# Designing a minibinder for a putative gamma-glutamylcyclotransferase

The target was a putative gamma-glutamylcyclotransferase from Planctomycetota, possibly a single domain of the full protein. Its binding site lay mostly on beta strands, where hydrophobic side chains sat among charged and polar ones, with a helical segment at one edge.

Target sequence: MNLFTYGSLMFDEVWSRLVHGAYVKRAARLRGFARRRVQGDVYPVIVRSHDGDWVDGVVYFDIDPDDLRRLDLFEADAYDRQSHVILVEGCEEHWADAYVLKDGYRHMIHDCQWDPQWFEREALPIFLGNYRGFH

The starting binder had 69 residues, arranged in three helices with a loop between the first two.

Starting sequence: MTLMEQADAKEDAMLDEFLRKMREAGLKATDNPYEFRNSKDAKAREIYAEFKRGVDALKEEFERAKAAQ

This is the structural model for those sequences.
Amino acid sequence: MNLFTYGSLMFDEVWSRLVHGAYVKRAARLRGFARRRVQGDVYPVIVRSHDGDWVDGVVYFDIDPDDLRRLDLFEADAYDRQSHVILVEGCEEHWADAYVLKDGYRHMIHDCQWDPQWFEREALPIFLGNYRGFH
Amino acid sequence: MTLMEQADAKEDAMLDEFLRKMREAGLKATDNPYEFRNSKDAKAREIYAEFKRGVDALKEEFERAKAAQ
Repeated sequence: MNLFTYGSLMFDEVWSRLVHGAYVKRAARLRGFARRRVQGDVYPVIVRSHDGDWVDGVVYFDIDPDDLRRLDLFEADAYDRQSHVILVEGCEEHWADAYVLKDGYRHMIHDCQWDPQWFEREALPIFLGNYRGFH
Repeated sequence: MTLMEQADAKEDAMLDEFLRKMREAGLKATDNPYEFRNSKDAKAREIYAEFKRGVDALKEEFERAKAAQ
């Protein structure tokens, strides 16, 4: 099972705290979804959108079942893990799962776009300091 | 059509079928069928299971088509 990531899990500082295995990692894109900030926090969510929308992210290949369980616990109750086709490095189609915000949690969405460079530079230290349940 | 375009079209059709079946059963649904995997309503779980089997079959079909390239 491949996992498409679009937020905090793209960063090694977060990923390595959650998973025990080592995985092949590649740039990827997911069609038909929009990435938004969570109101009052620094991490993003994705929700279904129109076919012209794309989310840039990272795919991890062949996730071990024990690590997948750790990832599911980290994402908690607000998300469903859904299966979709992604484009890897702009040219290869692969199936991957992605965490998508449940419809009942859409009130959490902020209108602002989420910026990965801003997150890494400004928000990541705060995110790592505030989150419990790693491991 | 590319493999991605074919998979996208089939996924859209499966989502439409999921929503249609939920509506016909008188059940409130979203465009996220995965929310119904553990629904307390037995009919909703059945409709989700049909959707999930469709996704798994599409994934297998896609992998076979990709290997033939």

All structures and binding effects described here were computed, and none were measured. Each variant was made from the running best, initially the starting design, and compared with it.

## Helices 2 and 3 against the target's strands

If Y34F + F62L was made, binding was predicted to be poorer. The binder's Y34, in helix 2, had packed against the target's D80 and Q82 and hydrogen-bonded to the backbone of S83. Its F62, in helix 3, had rested on the target's V85, E93 and W95. The variant could not be placed reliably on the target, and either mutation might have been responsible.

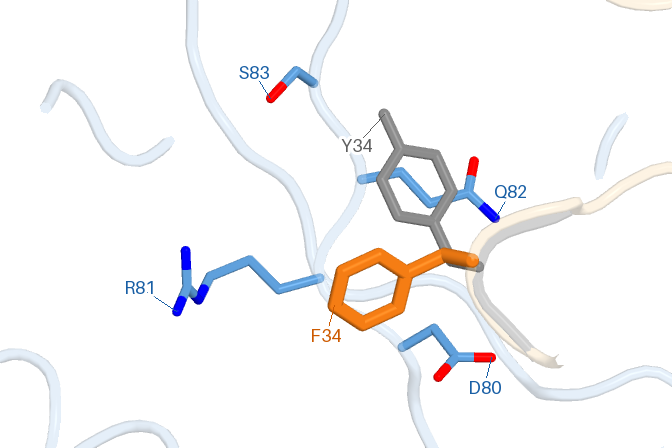
Y34F near target D80, R81, Q82 and S83, overlaid on the earlier pose, with the old side chain gray, the new one orange and target residues blue. Throughout, dashed lines are the polar contacts of just the one model drawn; the text follows the consensus of the predictions, so the two can differ.

The predicted effect of L58V + F62H was weaker binding. Both binder residues had touched the target's W95, and the variant had no dependable binding mode. Valine is shorter than leucine and histidine more polar than phenylalanine, so the pair plausibly gave the tryptophan a poorer hydrophobic cover.

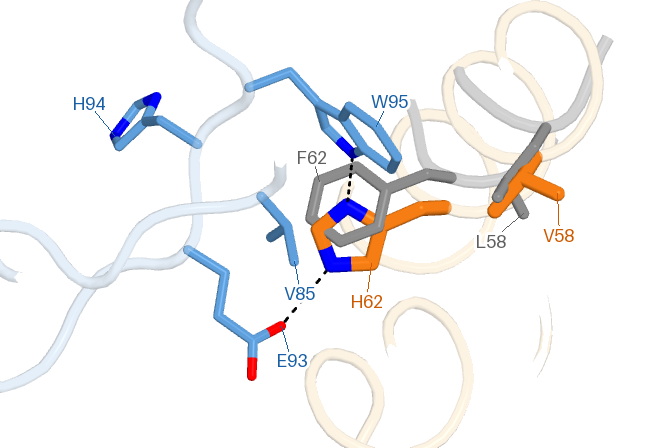
L58V + F62H with target V85, E93, H94 and W95.

On its own, F62L lowered predicted binding. The packing on target V85, E93 and W95 gave way to an uncertain placement. Since leucine is also hydrophobic, this suggested that the size and flat shape of the phenyl ring mattered.

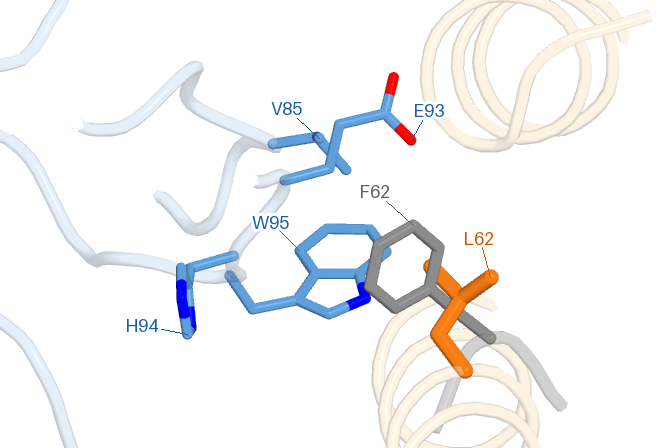
F62L with target V85, E93, H94 and W95.

With Y34F alone, binding was expected to be poorer, and no clear pose emerged. Phenylalanine keeps the ring and drops only the hydroxyl, so the hydrogen bond to the target's S83 backbone was the likeliest loss. Each half of the first variant was therefore enough to hurt the prediction.

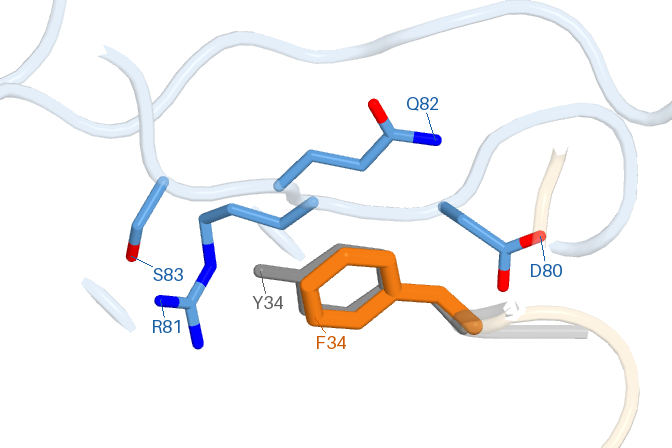
Y34F with target D80, R81, Q82 and S83.

The predicted effect of K59F, in helix 3, was weaker binding. The binder's lysine had lain against the target's W95, whereas the variant found no convincing position. A lysine can rest its flexible carbon chain on a ring while keeping its charged tip in a polar environment, which phenylalanine cannot imitate.

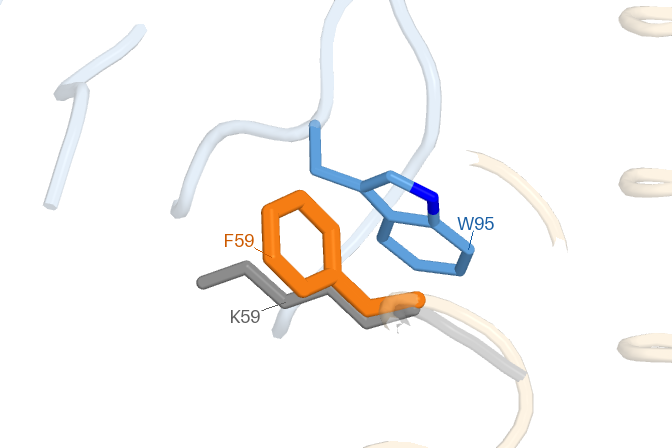
K59F beside target W95, overlaid on the earlier pose.

## Helix 1, the loop and the surrounding contacts

Here M4L + K59N lowered modelled binding. The binder's M4, in helix 1, had packed among target W54, V85, I86, L87 and E93, while K59 had leaned on W95. The resulting pose was too uncertain to interpret. Asparagine lacks lysine's long carbon chain and may have left W95 less well covered, but the two mutations could not be separated.

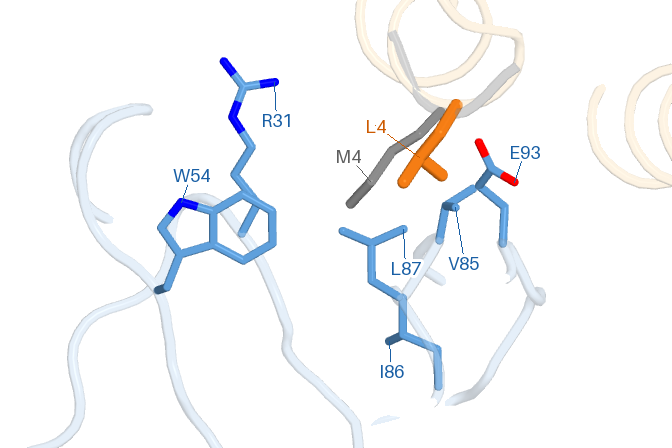
M4L near target R31, W54, V85, I86, L87 and E93, overlaid on the earlier pose.

If E35Q + K66H was made, binding was expected to be poorer. The binder's E35, in helix 2, had touched target K102 and D103 and hydrogen-bonded to the D103 backbone, but it also sat near the like charge of D80. K66, late in helix 3, had hydrogen-bonded to target H94 and the backbone of E93. No trustworthy complex was obtained, so any benefit of neutralizing E35 could not be seen.

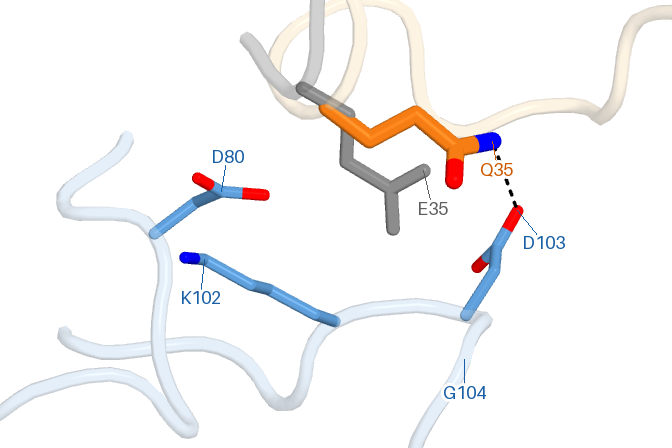
E35Q with target D80, K102, D103 and G104.

The computed effect of F62Y was weaker binding, with the binder's placement left unresolved. The ring that had packed on target V85, E93 and W95 was retained, and only a hydroxyl was added. Together with the leucine result, this suggested a close fit with little tolerance for a different shape or an extra polar group.

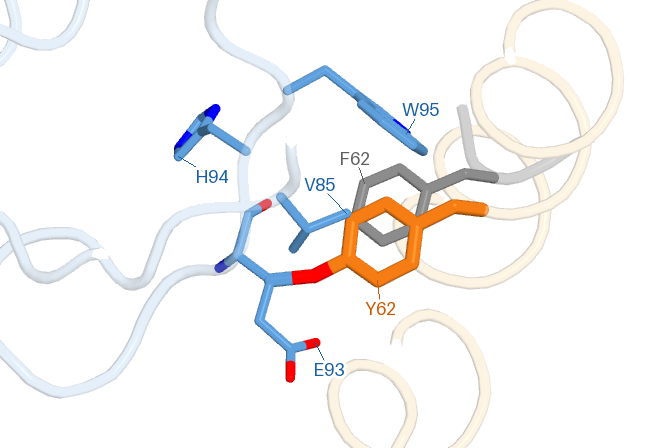
F62Y with target V85, E93, H94 and W95.

Here L15Y + D31A kept predicted binding about steady, and the pair was not carried forward. The binder's L15, in helix 1, and D31, in the loop, had both packed on the target's R48. Afterwards Y15 merely grazed target R48, Q82 and H84, and A31 only brushed D103. The original packing on R48 therefore seemed dispensable in this design.

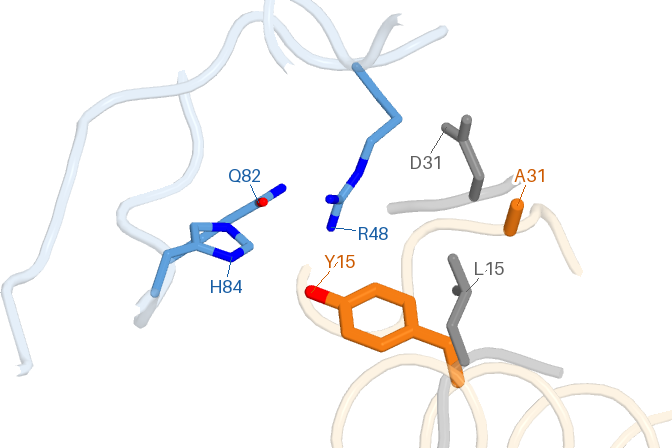
L15Y + D31A with target R48, Q82 and H84.

With K66H alone, binding was predicted to be poorer, and the model gave no reliable arrangement. Histidine is shorter than lysine and mostly uncharged, so it probably could not reproduce the hydrogen bonds to target H94 and the E93 backbone. This mutation could account for the earlier E35Q + K66H result, leaving E35Q itself unjudged.

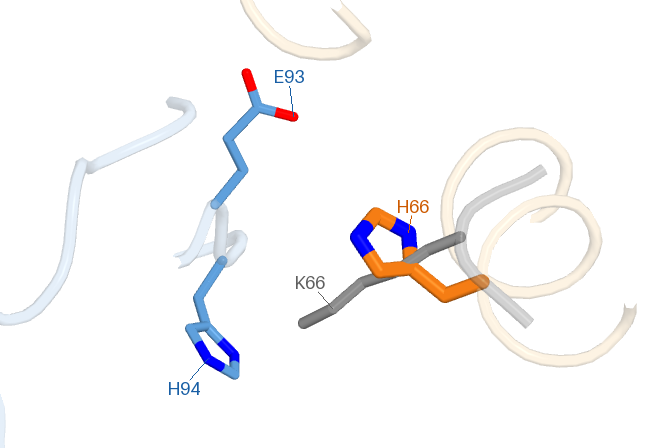
K66H with target E93 and H94.

The expected effect of M4Y + K59W was weaker binding. Large rings replaced flexible binder side chains at the target's W54, V85 and L87 patch and at W95, and the complex became ill defined. Crowding was possible at either place, although the result echoed that of K59F, the other aromatic tried against W95 from position 59.

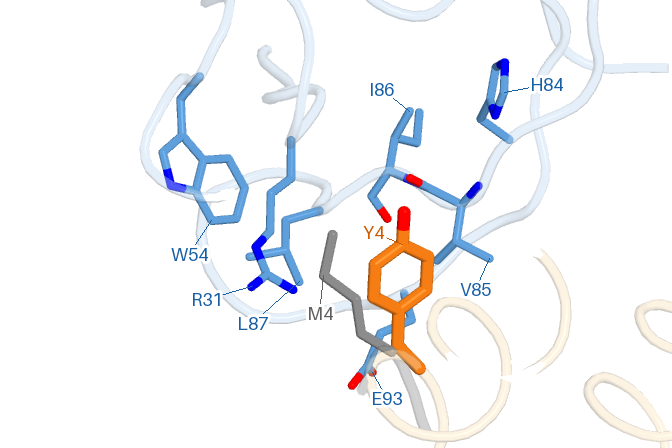
M4Y near target R31, W54, H84, V85, I86, L87 and E93, overlaid on the earlier pose.

Here M4A + Y34F lowered computed binding and left the pose in doubt. Alanine removed most of the side chain that had lain on the target's hydrophobic patch, and phenylalanine removed the hydroxyl near S83. Because Y34F had already been unfavorable alone, the variant said little about position 4.

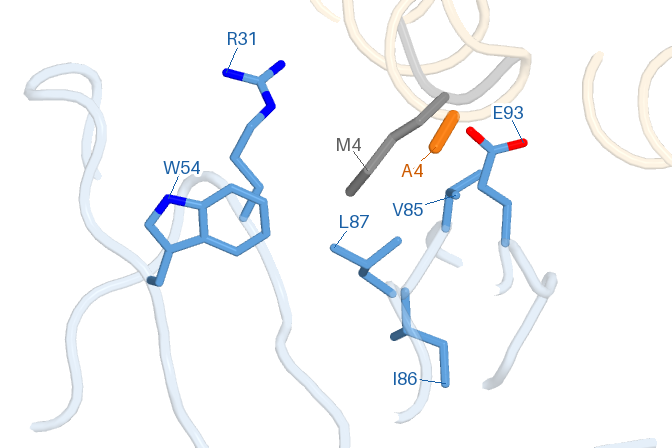
M4A with target R31, W54, V85, I86, L87 and E93.

If E35G was made, binding was expected to be better, and this variant became the running best. Glycine gave up the contacts with target K102 and D103 and only skimmed D80. Elsewhere, the binder's D31 gained a salt bridge with target R106, and its D12 no longer sat close to the like-charged target D51. Removing an acid from beside D80 probably relieved repulsion, and the freed space may have let the loop settle differently. A residue with several contacts could evidently still be a liability.

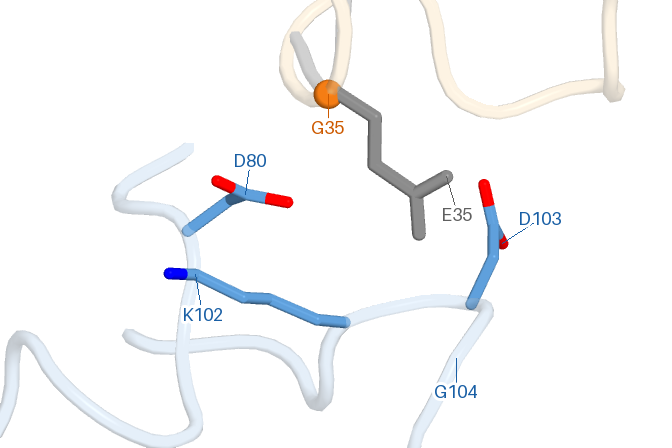
E35G with target D80, K102, D103 and G104.

The predicted effect of M4L + E11Q, both in helix 1, was much stronger binding, making this the new running best. M4 had packed on target W54, V85, I86 and L87, whereas L4 touched R31 and V85. E11 had hydrogen-bonded to target H84, whereas Q11 bonded to the S83 backbone and packed on W95. The binder's L3 also came to rest on target E93.

Glutamine's neutral amide can both donate and accept hydrogen bonds, and it may have suited the surroundings of W95 better than a charged carboxylate. Neither mutation was tested alone, so the credit belonged to the pair. The result did show that leucine was acceptable at position 4 in this setting, pointing to K59N as the likelier problem in the earlier M4L variant.

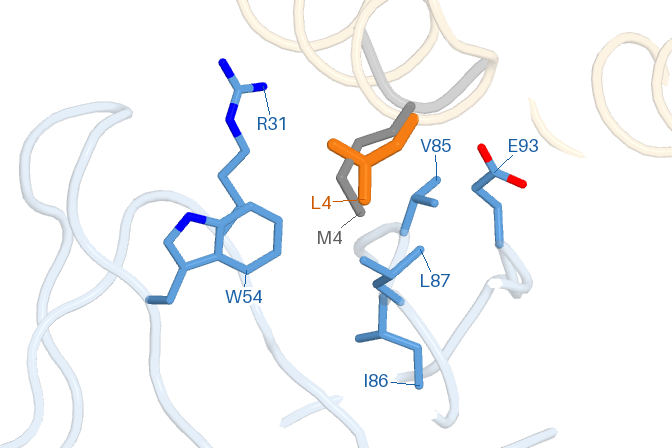
M4L with target R31, W54, V85, I86, L87 and E93.

## Helices 1 and 3 around V85 and W95

Here L58Y left modelled binding about the same and was not kept. Tyrosine packed on the target's W95, as leucine had. The binder's L4 gained contact with target E93, while Q11 lost its hydrogen bond to the S83 backbone. These changes may have offset each other, and position 58 appeared to have room for a larger side chain.

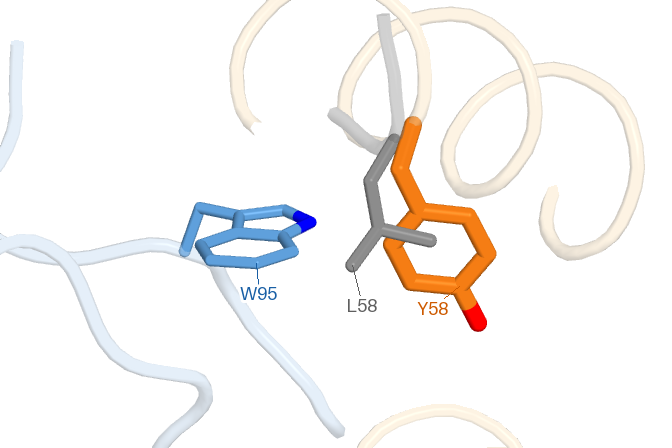
L58Y with target W95.

With A7M + A65L, binding was expected to be better, and the variant became the running best. M7, in helix 1, packed on the target's V85 as alanine had, while position 65, in helix 3, made no lasting target contact before or after. The binder's L4 gained packing and a backbone hydrogen bond with target E93, its V55 reached W95, and its F62 lost contact with V85. The larger hydrophobic side chains may have adjusted how the helices sat, although neither mutation's share could be determined.

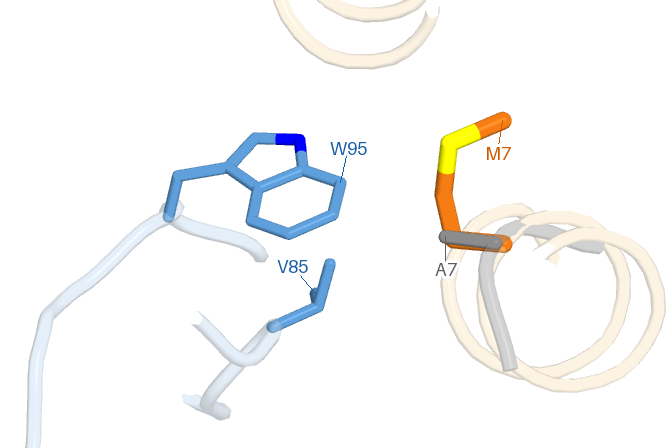
A7M with target V85 and W95.

The predicted effect of Q11Y + K66I was much weaker binding. Q11 had bonded to the target's S83 backbone and packed on W95. K66 by then packed against target E92, formed a salt bridge with it and bonded to the E93 backbone. No credible pose remained. Isoleucine can make neither of those polar interactions, and tyrosine may have been too bulky at position 11, so both mutations were plausible causes.

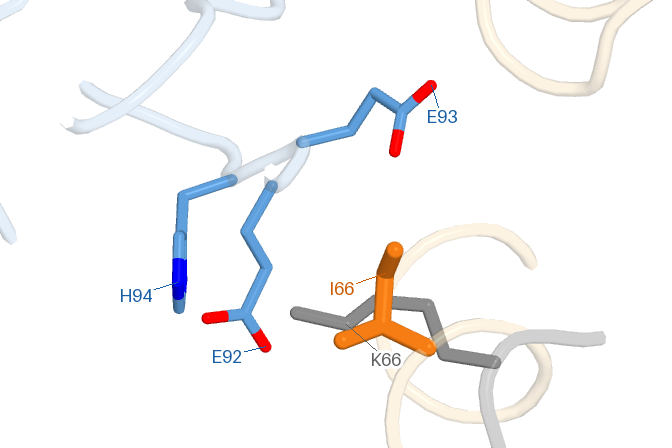
K66I near target E92, E93 and H94, overlaid on the earlier pose.

Here M14L + E60D kept predicted binding roughly unchanged, and the running best stayed as it was. Neither binder position, in helices 1 and 3 respectively, had persistent contact with the target before or after. The binder's M7 gained packing on target W95 without a clear benefit, and the little change overall was consistent with conservative mutations away from the interface.

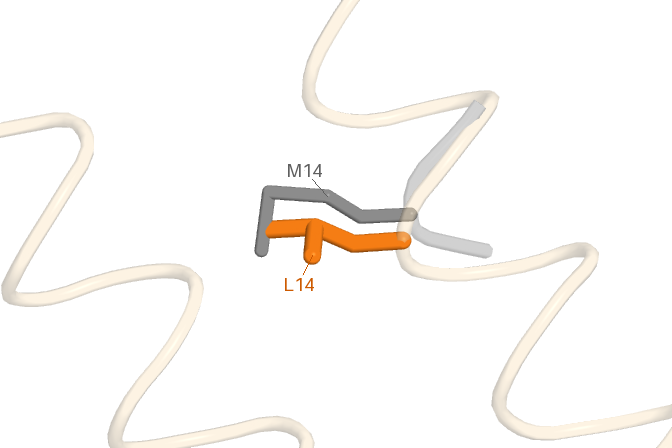
M14L, with no target residue close enough to be drawn.

## The complex as a whole

The best design overall carried M4L + A7M + E11Q + E35G + A65L. It was predicted to bind far better than the starting design, and its interface was modelled with confidence.

Final sequence: MTLLEQMDAKQDAMLDEFLRKMREAGLKATDNPYGFRNSKDAKAREIYAEFKRGVDALKEEFERLKAAQ

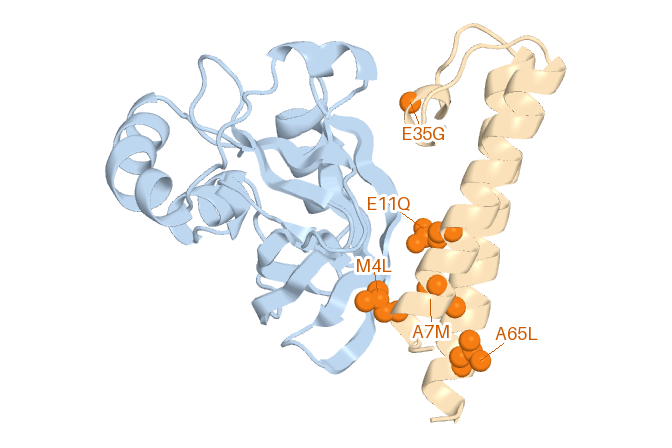
The final complex, with the target pale blue, the binder pale orange and side chains that differ from the start shown as orange spheres.

## What this target wants from a binder

The predictions favored hydrophobic cover for the target's strands. The binder's L4 lay on target W54, V85, L87 and E93, with M7 also on V85, while binder Q11, V55, L58, K59 and F62 gathered around target W95. Position 62 preferred phenylalanine to leucine or tyrosine, and position 58 accepted either leucine or tyrosine. Position 59 did best with lysine, which in the final model also hydrogen-bonded to target S83. L4 with Q11, and M7 with L65, were supported only as pairs.

The predictions also favored well-placed polar groups. Binder Y34 and Q11 bonded to the target's S83 backbone, and K66 engaged target E92 and the E93 backbone. The final model further paired binder D8 with target R31, binder D31 with target R48 and R106, and binder N32 with target D80 and Q82, although these contacts were not tested individually.

The changes to avoid, according to these predictions, were removing the Y34 hydroxyl, reshaping F62, putting an aromatic at position 59 and replacing K66 with a shorter, uncharged residue. At binder position 35, beside the target's acidic D80, glycine was favored over glutamate.